Fitting a nanobody to the helical face of a TIGR01244 family phosphatase

This site on a TIGR01244 family phosphatase from Phyllobacteriaceae posed a mixed chemical problem. Small alanines and exposed aliphatic side chains lay among amides and positively charged groups, so a binder had to cover nonpolar surface without stranding polar atoms. All structures and binding changes here came from a computer model evaluating predicted interfaces, and none was measured.

The target sequence: MDIKYIAADVAVCGQISQADIAALRAQGFKSLICNRPDGESADQVDAEDIRSVAVAAGLEFRFIPVSPATGITPDNLQNTIDALEELPRPIFAYCRSGARSANLYQAAVMRGARP

The starting nanobody: QVQLVESGGGPVEAGGSLRLSCAASGRTLGDYALAWFRQAPGKEREFLSVLLWRIGFTSIADSVKGRFTMSRDPAKITVYLQMNGLKPEDTAVYYCAAVEVLNWWLAEEGKGEPDWGQGTQVTVSS

Numbering runs sequentially along each chain, with no antibody scheme. Every mutation was in the nanobody, and the starting design served as the first lead.

The first variant combined Ile55Phe in CDR2 with Val101Lys in CDR3. Both original residues rested against target Gln106, and Val101 also made a backbone hydrogen bond to target Asn103. With these introduced, what the model gave was looser binding. It found no reliable pose, so neither mutation could be singled out.

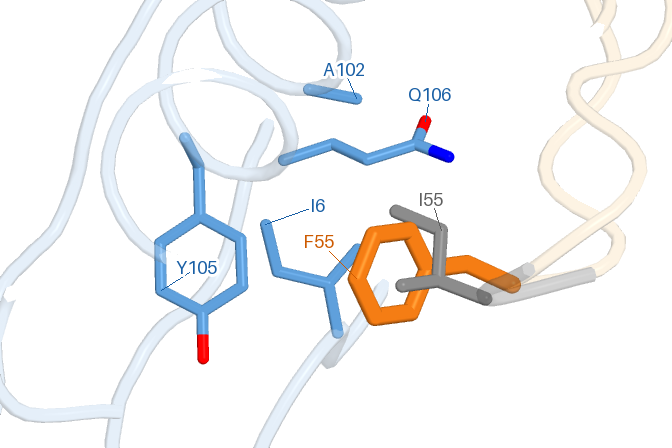
Ile55Phe near target Ile6, Ala102, Tyr105 and Gln106, with the old side chain gray, the new one orange and target residues blue. Only one of the repeated predictions is pictured each time, with dashes for its possible hydrogen bonds; some don't hold up in repeat predictions, and the text doesn't count them.

Next came Val101His, Trp105Asp and Glu109Tyr, all in CDR3. Val101 had the contacts just described, Trp105 covered target Gly71, Ile72, Ala99, Arg100 and Asn103, and Glu109 grazed target Pro68. What happened to predicted binding was that it went down. The placement became uncertain. Trading a broad indole for a small carboxylate was a plausible cost, though it was not tested alone.

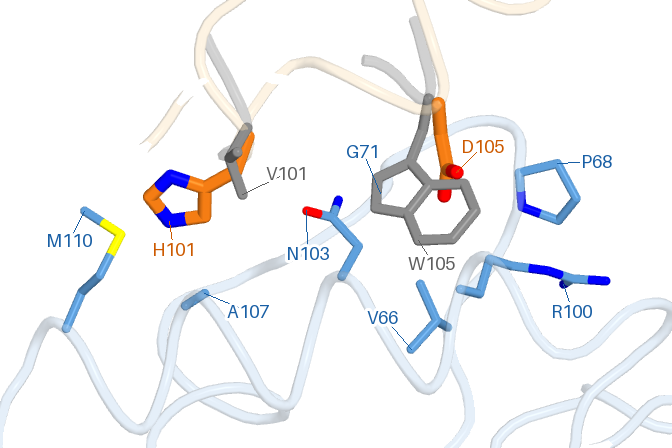
Trp105Asp and Val101His amid target Val66, Pro68, Gly71, Arg100, Asn103, Ala107 and Met110.

Ile55Leu changed only the branching of the side chain that leaned on target Gln106. Compared with the current lead, it was predicted to enhance affinity greatly. Leucine kept that contact and added target Ile6, Ala102 and Tyr105. Moving the branch one carbon outward probably let it settle between the target's strand and helix. This variant became the lead.

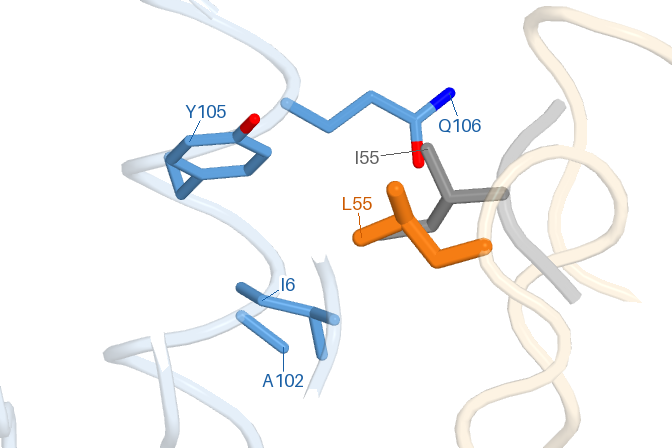
Ile55Leu with target Ile6, Ala102, Tyr105 and Gln106.

Arg54Leu replaced the neighboring CDR2 residue, which only brushed target Gln106. With it made, the nanobody was expected to bind much worse. No dependable pose emerged, and so faint a contact did not explain the loss. Arginine may have supported the loop or simply suited an exposed position.

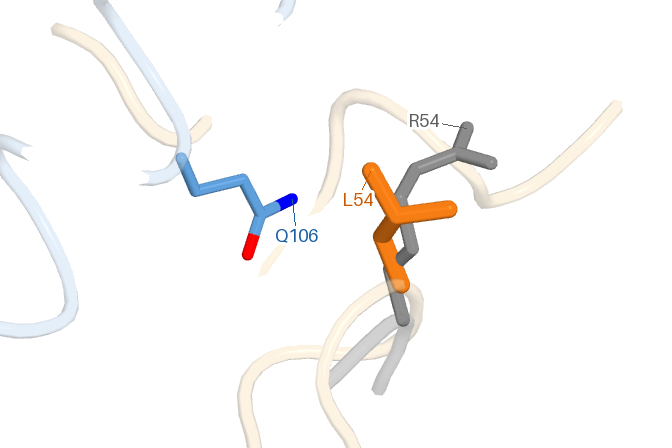
Arg54Leu beside target Gln106.

Leu102Asp altered a CDR3 residue lying against target Ala107. On introducing it, what we saw in the prediction was much looser binding. The complex could not be placed with confidence. A carboxylate against an alanine methyl group would likely give up water and gain no polar partner.

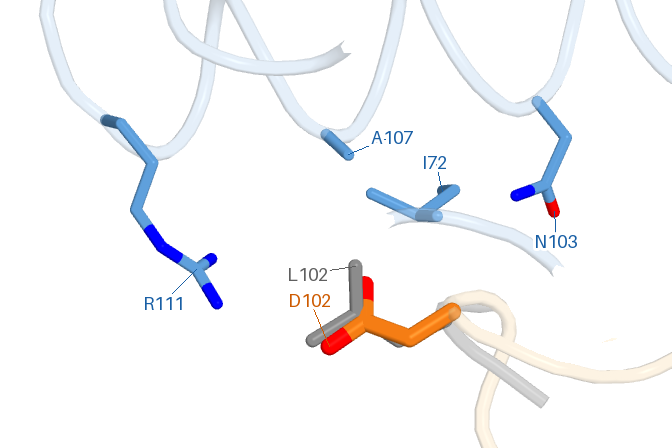
Leu102Asp near target Ile72, Asn103, Ala107 and Arg111.

Leu52Phe and Trp104Leu were made together. In the current lead, Leu52 of CDR2 touched target Ala102, while Trp104 of CDR3 touched target Ala99 and Asn103. Computed binding went up. Phe52 now lay against target Asn103, to which Leu104 made a backbone hydrogen bond. Nanobody Val101, Leu102 and Trp105 also reached target Met110, Arg111 and Ala69, respectively. Redistributing bulk between the loops may have seated CDR3 better, but the credit belonged to the pair, and both were carried forward.

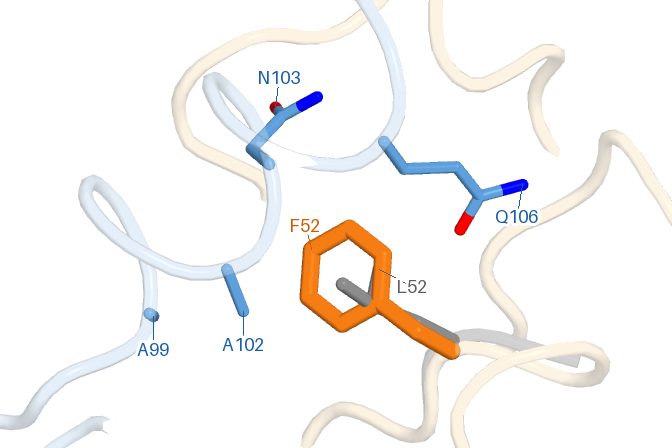
Leu52Phe with target Ala99, Ala102, Asn103 and Gln106.

Another variant paired Ser59Pro with Leu102Phe. Ser59 in CDR2 hydrogen bonded to target Ser97, and Leu102 by now contacted target Ala107, Met110 and Arg111. Relative to the current lead, the pair was predicted to reduce affinity sharply. There was no trustworthy pose to inspect. Proline could have strained the backbone, or the phenyl ring could have crowded the target helix.

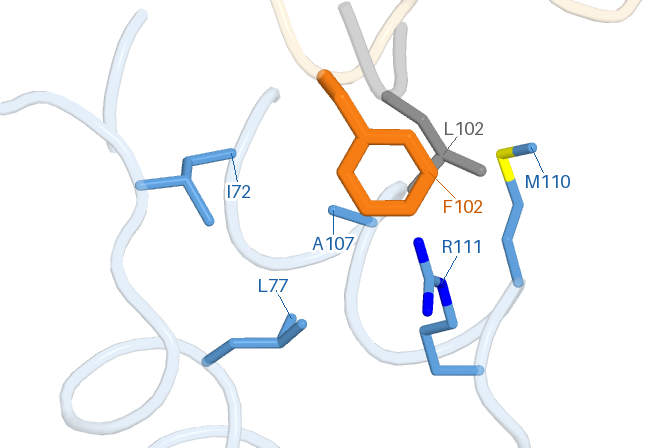
Leu102Phe among target Ile72, Leu77, Ala107, Met110 and Arg111.

Phe52Arg, Leu104Asp and Lys111Arg followed. Phe52 and Leu104 both engaged target Asn103, while Lys111 in CDR3 hydrogen bonded to the backbone of target Pro68. With these made, the nanobody was modelled to bind far worse. Its position was again unresolved. Two new charges around a neutral amide may have been costly to bury, although the three effects could not be separated.

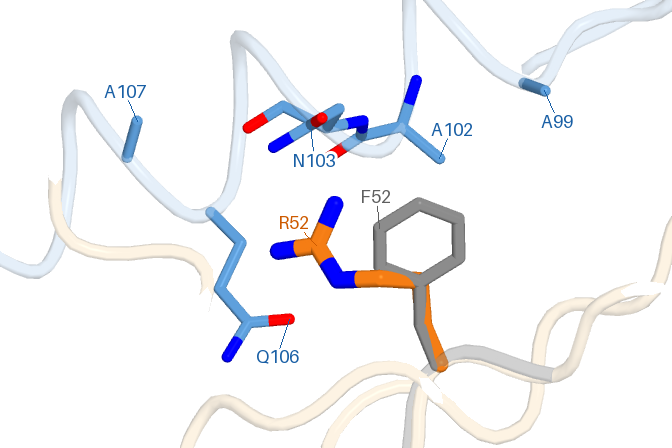
Phe52Arg, with the variant laid onto the earlier design's pose, near target Ala99, Ala102, Asn103, Gln106 and Ala107.

Leu55Ile restored the starting residue where leucine spanned target Ile6, Ala102, Tyr105 and Gln106. Introducing it gave much looser predicted binding. Isoleucine retained the first three contacts but missed Gln106. Nanobody Ser59 also lost its bond to target Ser97, and Leu102 lost touch with target Arg111. Since the two isomers are similarly hydrophobic, shape was the likely cause.

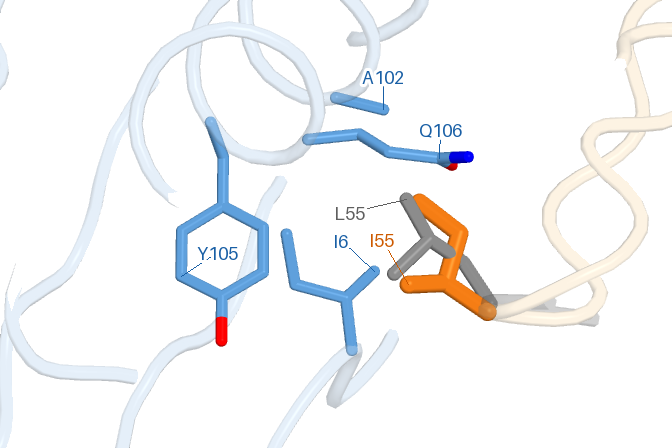
Leu55Ile against target Ile6, Ala102, Tyr105 and Gln106.

Glu108Gly removed a CDR3 side chain that hydrogen bonded to target Ser97. What happened to computed binding was that it stayed roughly put. Glycine made no consistent contact, and nanobody Leu106 came away from target Pro68. The hydrogen bond may have been worth little more than bonds to water. The current lead kept Glu108.

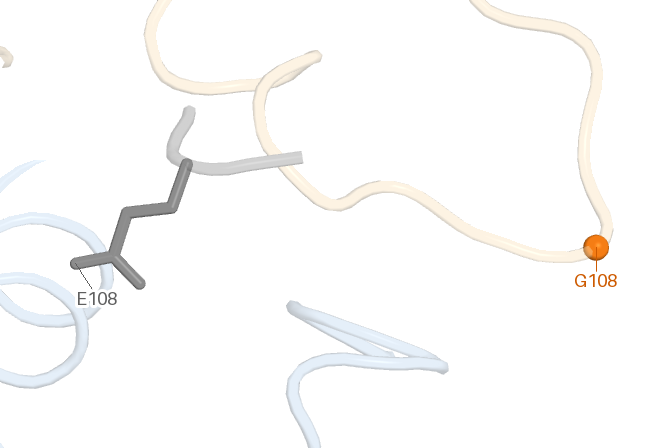
Glu108Gly, with the old binder laid onto the new pose and no target residue close enough to draw.

Gly56Asn in CDR2 came with Glu113Lys and Pro114Tyr in CDR3. None of the old residues had a persistent target contact. Compared with the current lead, the trio was predicted to enhance affinity substantially. The new residues made no lasting contacts either. However, nanobody Trp105 gained a backbone-to-backbone hydrogen bond with target Ile72, and nanobody Ala107 settled against target Asn103 with a backbone hydrogen bond. Trp105 left target Ala69 and Thr70, and Ser59 lost its bond to target Ser97. The benefit was probably indirect, through loop conformation, and could not be assigned to one mutation. All three entered the lead.

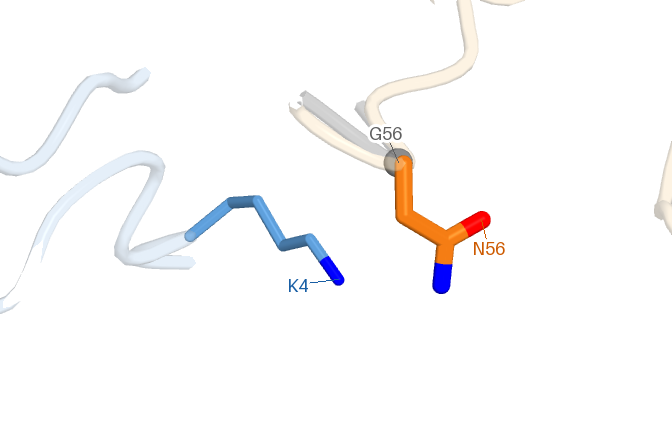
Gly56Asn near target Lys4.

Leu55Thr put a smaller, polar residue in place of the leucine touching target Ile6, Ala102, Tyr105 and Gln106. With it made, the nanobody was expected to bind worse. Threonine reached only Ile6, presumably being too short to bridge to the helix. Like isoleucine, it also branches right next to the backbone.

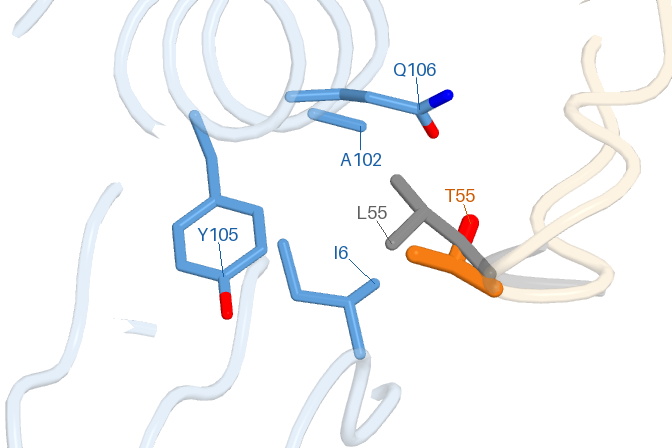
Leu55Thr with target Ile6, Ala102, Tyr105 and Gln106.

Phe52His, Leu55Phe and Trp105Met were then combined. Phe52 lay on target Asn103, Leu55 filled its usual patch, and Trp105 held target Ile72 through the backbone. On introducing them, what the model showed was far looser binding. Yet His52 kept its contact with target Asn103, added a hydrogen bond to it and reached target Gln106. Phe55 kept leucine's partners, and Met105 kept the backbone bond. Nanobody Ala107 did lose its hydrogen bond to target Asn103, but the contacts hardly accounted for so large a drop.

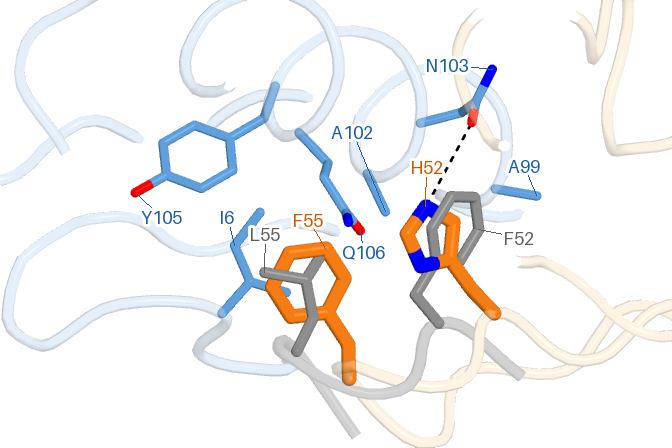
Leu55Phe and Phe52His near target Ile6, Ala99, Ala102, Asn103, Tyr105 and Gln106.

Phe57Thr, Val101His and Leu104His made up another variant. Phe57 in CDR2 covered target Lys4, Ile6, Val12, Gly98, Ala99 and Ala102. Val101 touched target Gln106, Ala107 and Met110, and Leu104 both contacted and hydrogen bonded to target Asn103. Predicted binding went down steeply. No convincing pose remained, perhaps because three nonpolar contact residues had turned polar at once.

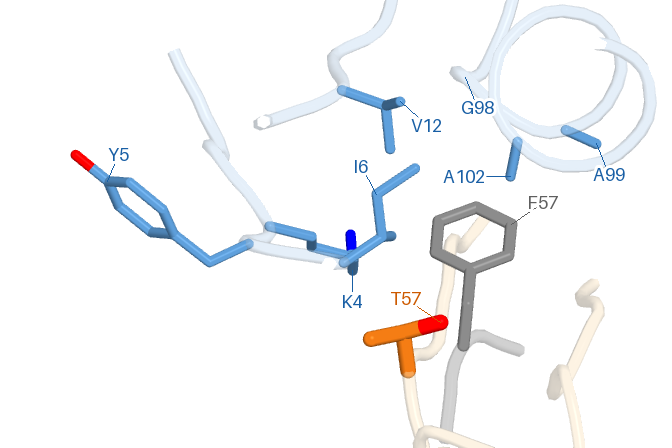
Phe57Thr with target Lys4, Tyr5, Ile6, Val12, Gly98, Ala99 and Ala102.

Ser59Gly trimmed a residue that now only skimmed target Ser97 and Ala99. Against the current lead, it was predicted to roughly preserve affinity. Glycine had no stable contact, suggesting that the hydroxyl had been contributing little. The lead retained serine.

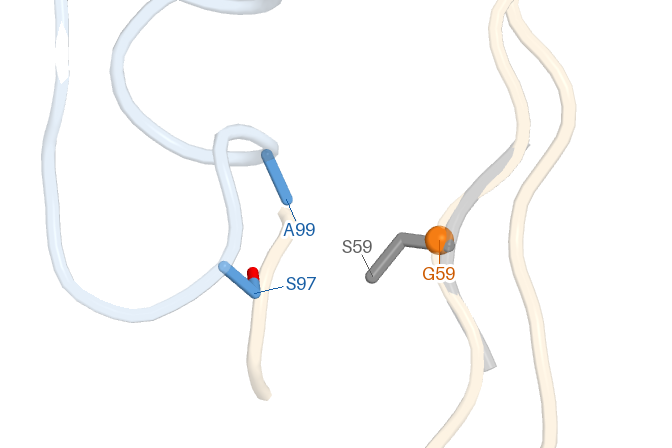
Ser59Gly beside target Ser97 and Ala99.

The best design overall carried Leu52Phe, Ile55Leu, Gly56Asn, Trp104Leu, Glu113Lys and Pro114Tyr. It was predicted to bind far better than the start, with a confidently modelled interface.

Its sequence: QVQLVESGGGPVEAGGSLRLSCAASGRTLGDYALAWFRQAPGKEREFLSVLFWRLNFTSIADSVKGRFTMSRDPAKITVYLQMNGLKPEDTAVYYCAAVEVLNLWLAEEGKGKYDWGQGTQVTVSS

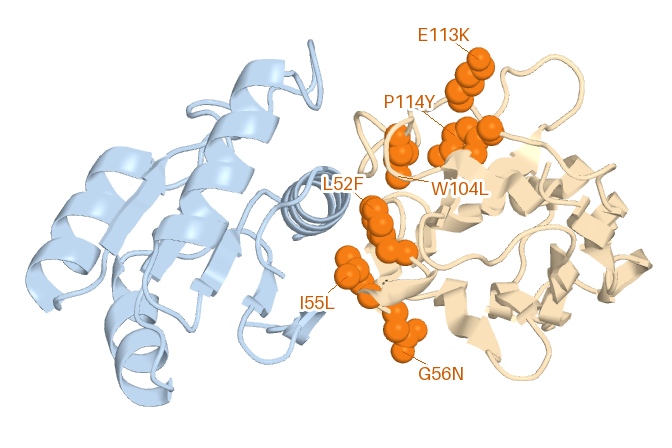
The whole final complex, with the target pale blue, the nanobody pale orange and side chains differing from the start as orange spheres.

Taken together, the predictions favored well-shaped nonpolar side chains along the target's helix and adjoining strands. The clearest preference was for nanobody Leu55 across target Ile6, Ala102, Tyr105 and Gln106, with Phe57 covering the neighboring patch around target Val12. Nanobody Val101 and Leu102 supplied aliphatic contacts near target Ala107 and Met110. Phe52, Leu104 and Ala107 of the nanobody surrounded target Asn103, with backbone hydrogen bonds from the latter two, while Trp105 bonded to the backbone of target Ile72. Most of these positions were changed only in combination, so their individual needs were less certain.

Acidic residues fitted by the target's arginines. Nanobody Asp62 formed a salt bridge with target Arg96, and Glu108 with both Arg96 and Arg100, although Glu108 had been dispensable in an earlier lead. On the nanobody, the predictions argued against isoleucine or threonine at 55, aspartate at 102 and leucine in place of Arg54, and more tentatively against making several nonpolar contact residues polar together. They also favored keeping Asn56, Lys113 and Tyr114 as a set, even though none held a steady contact with the target.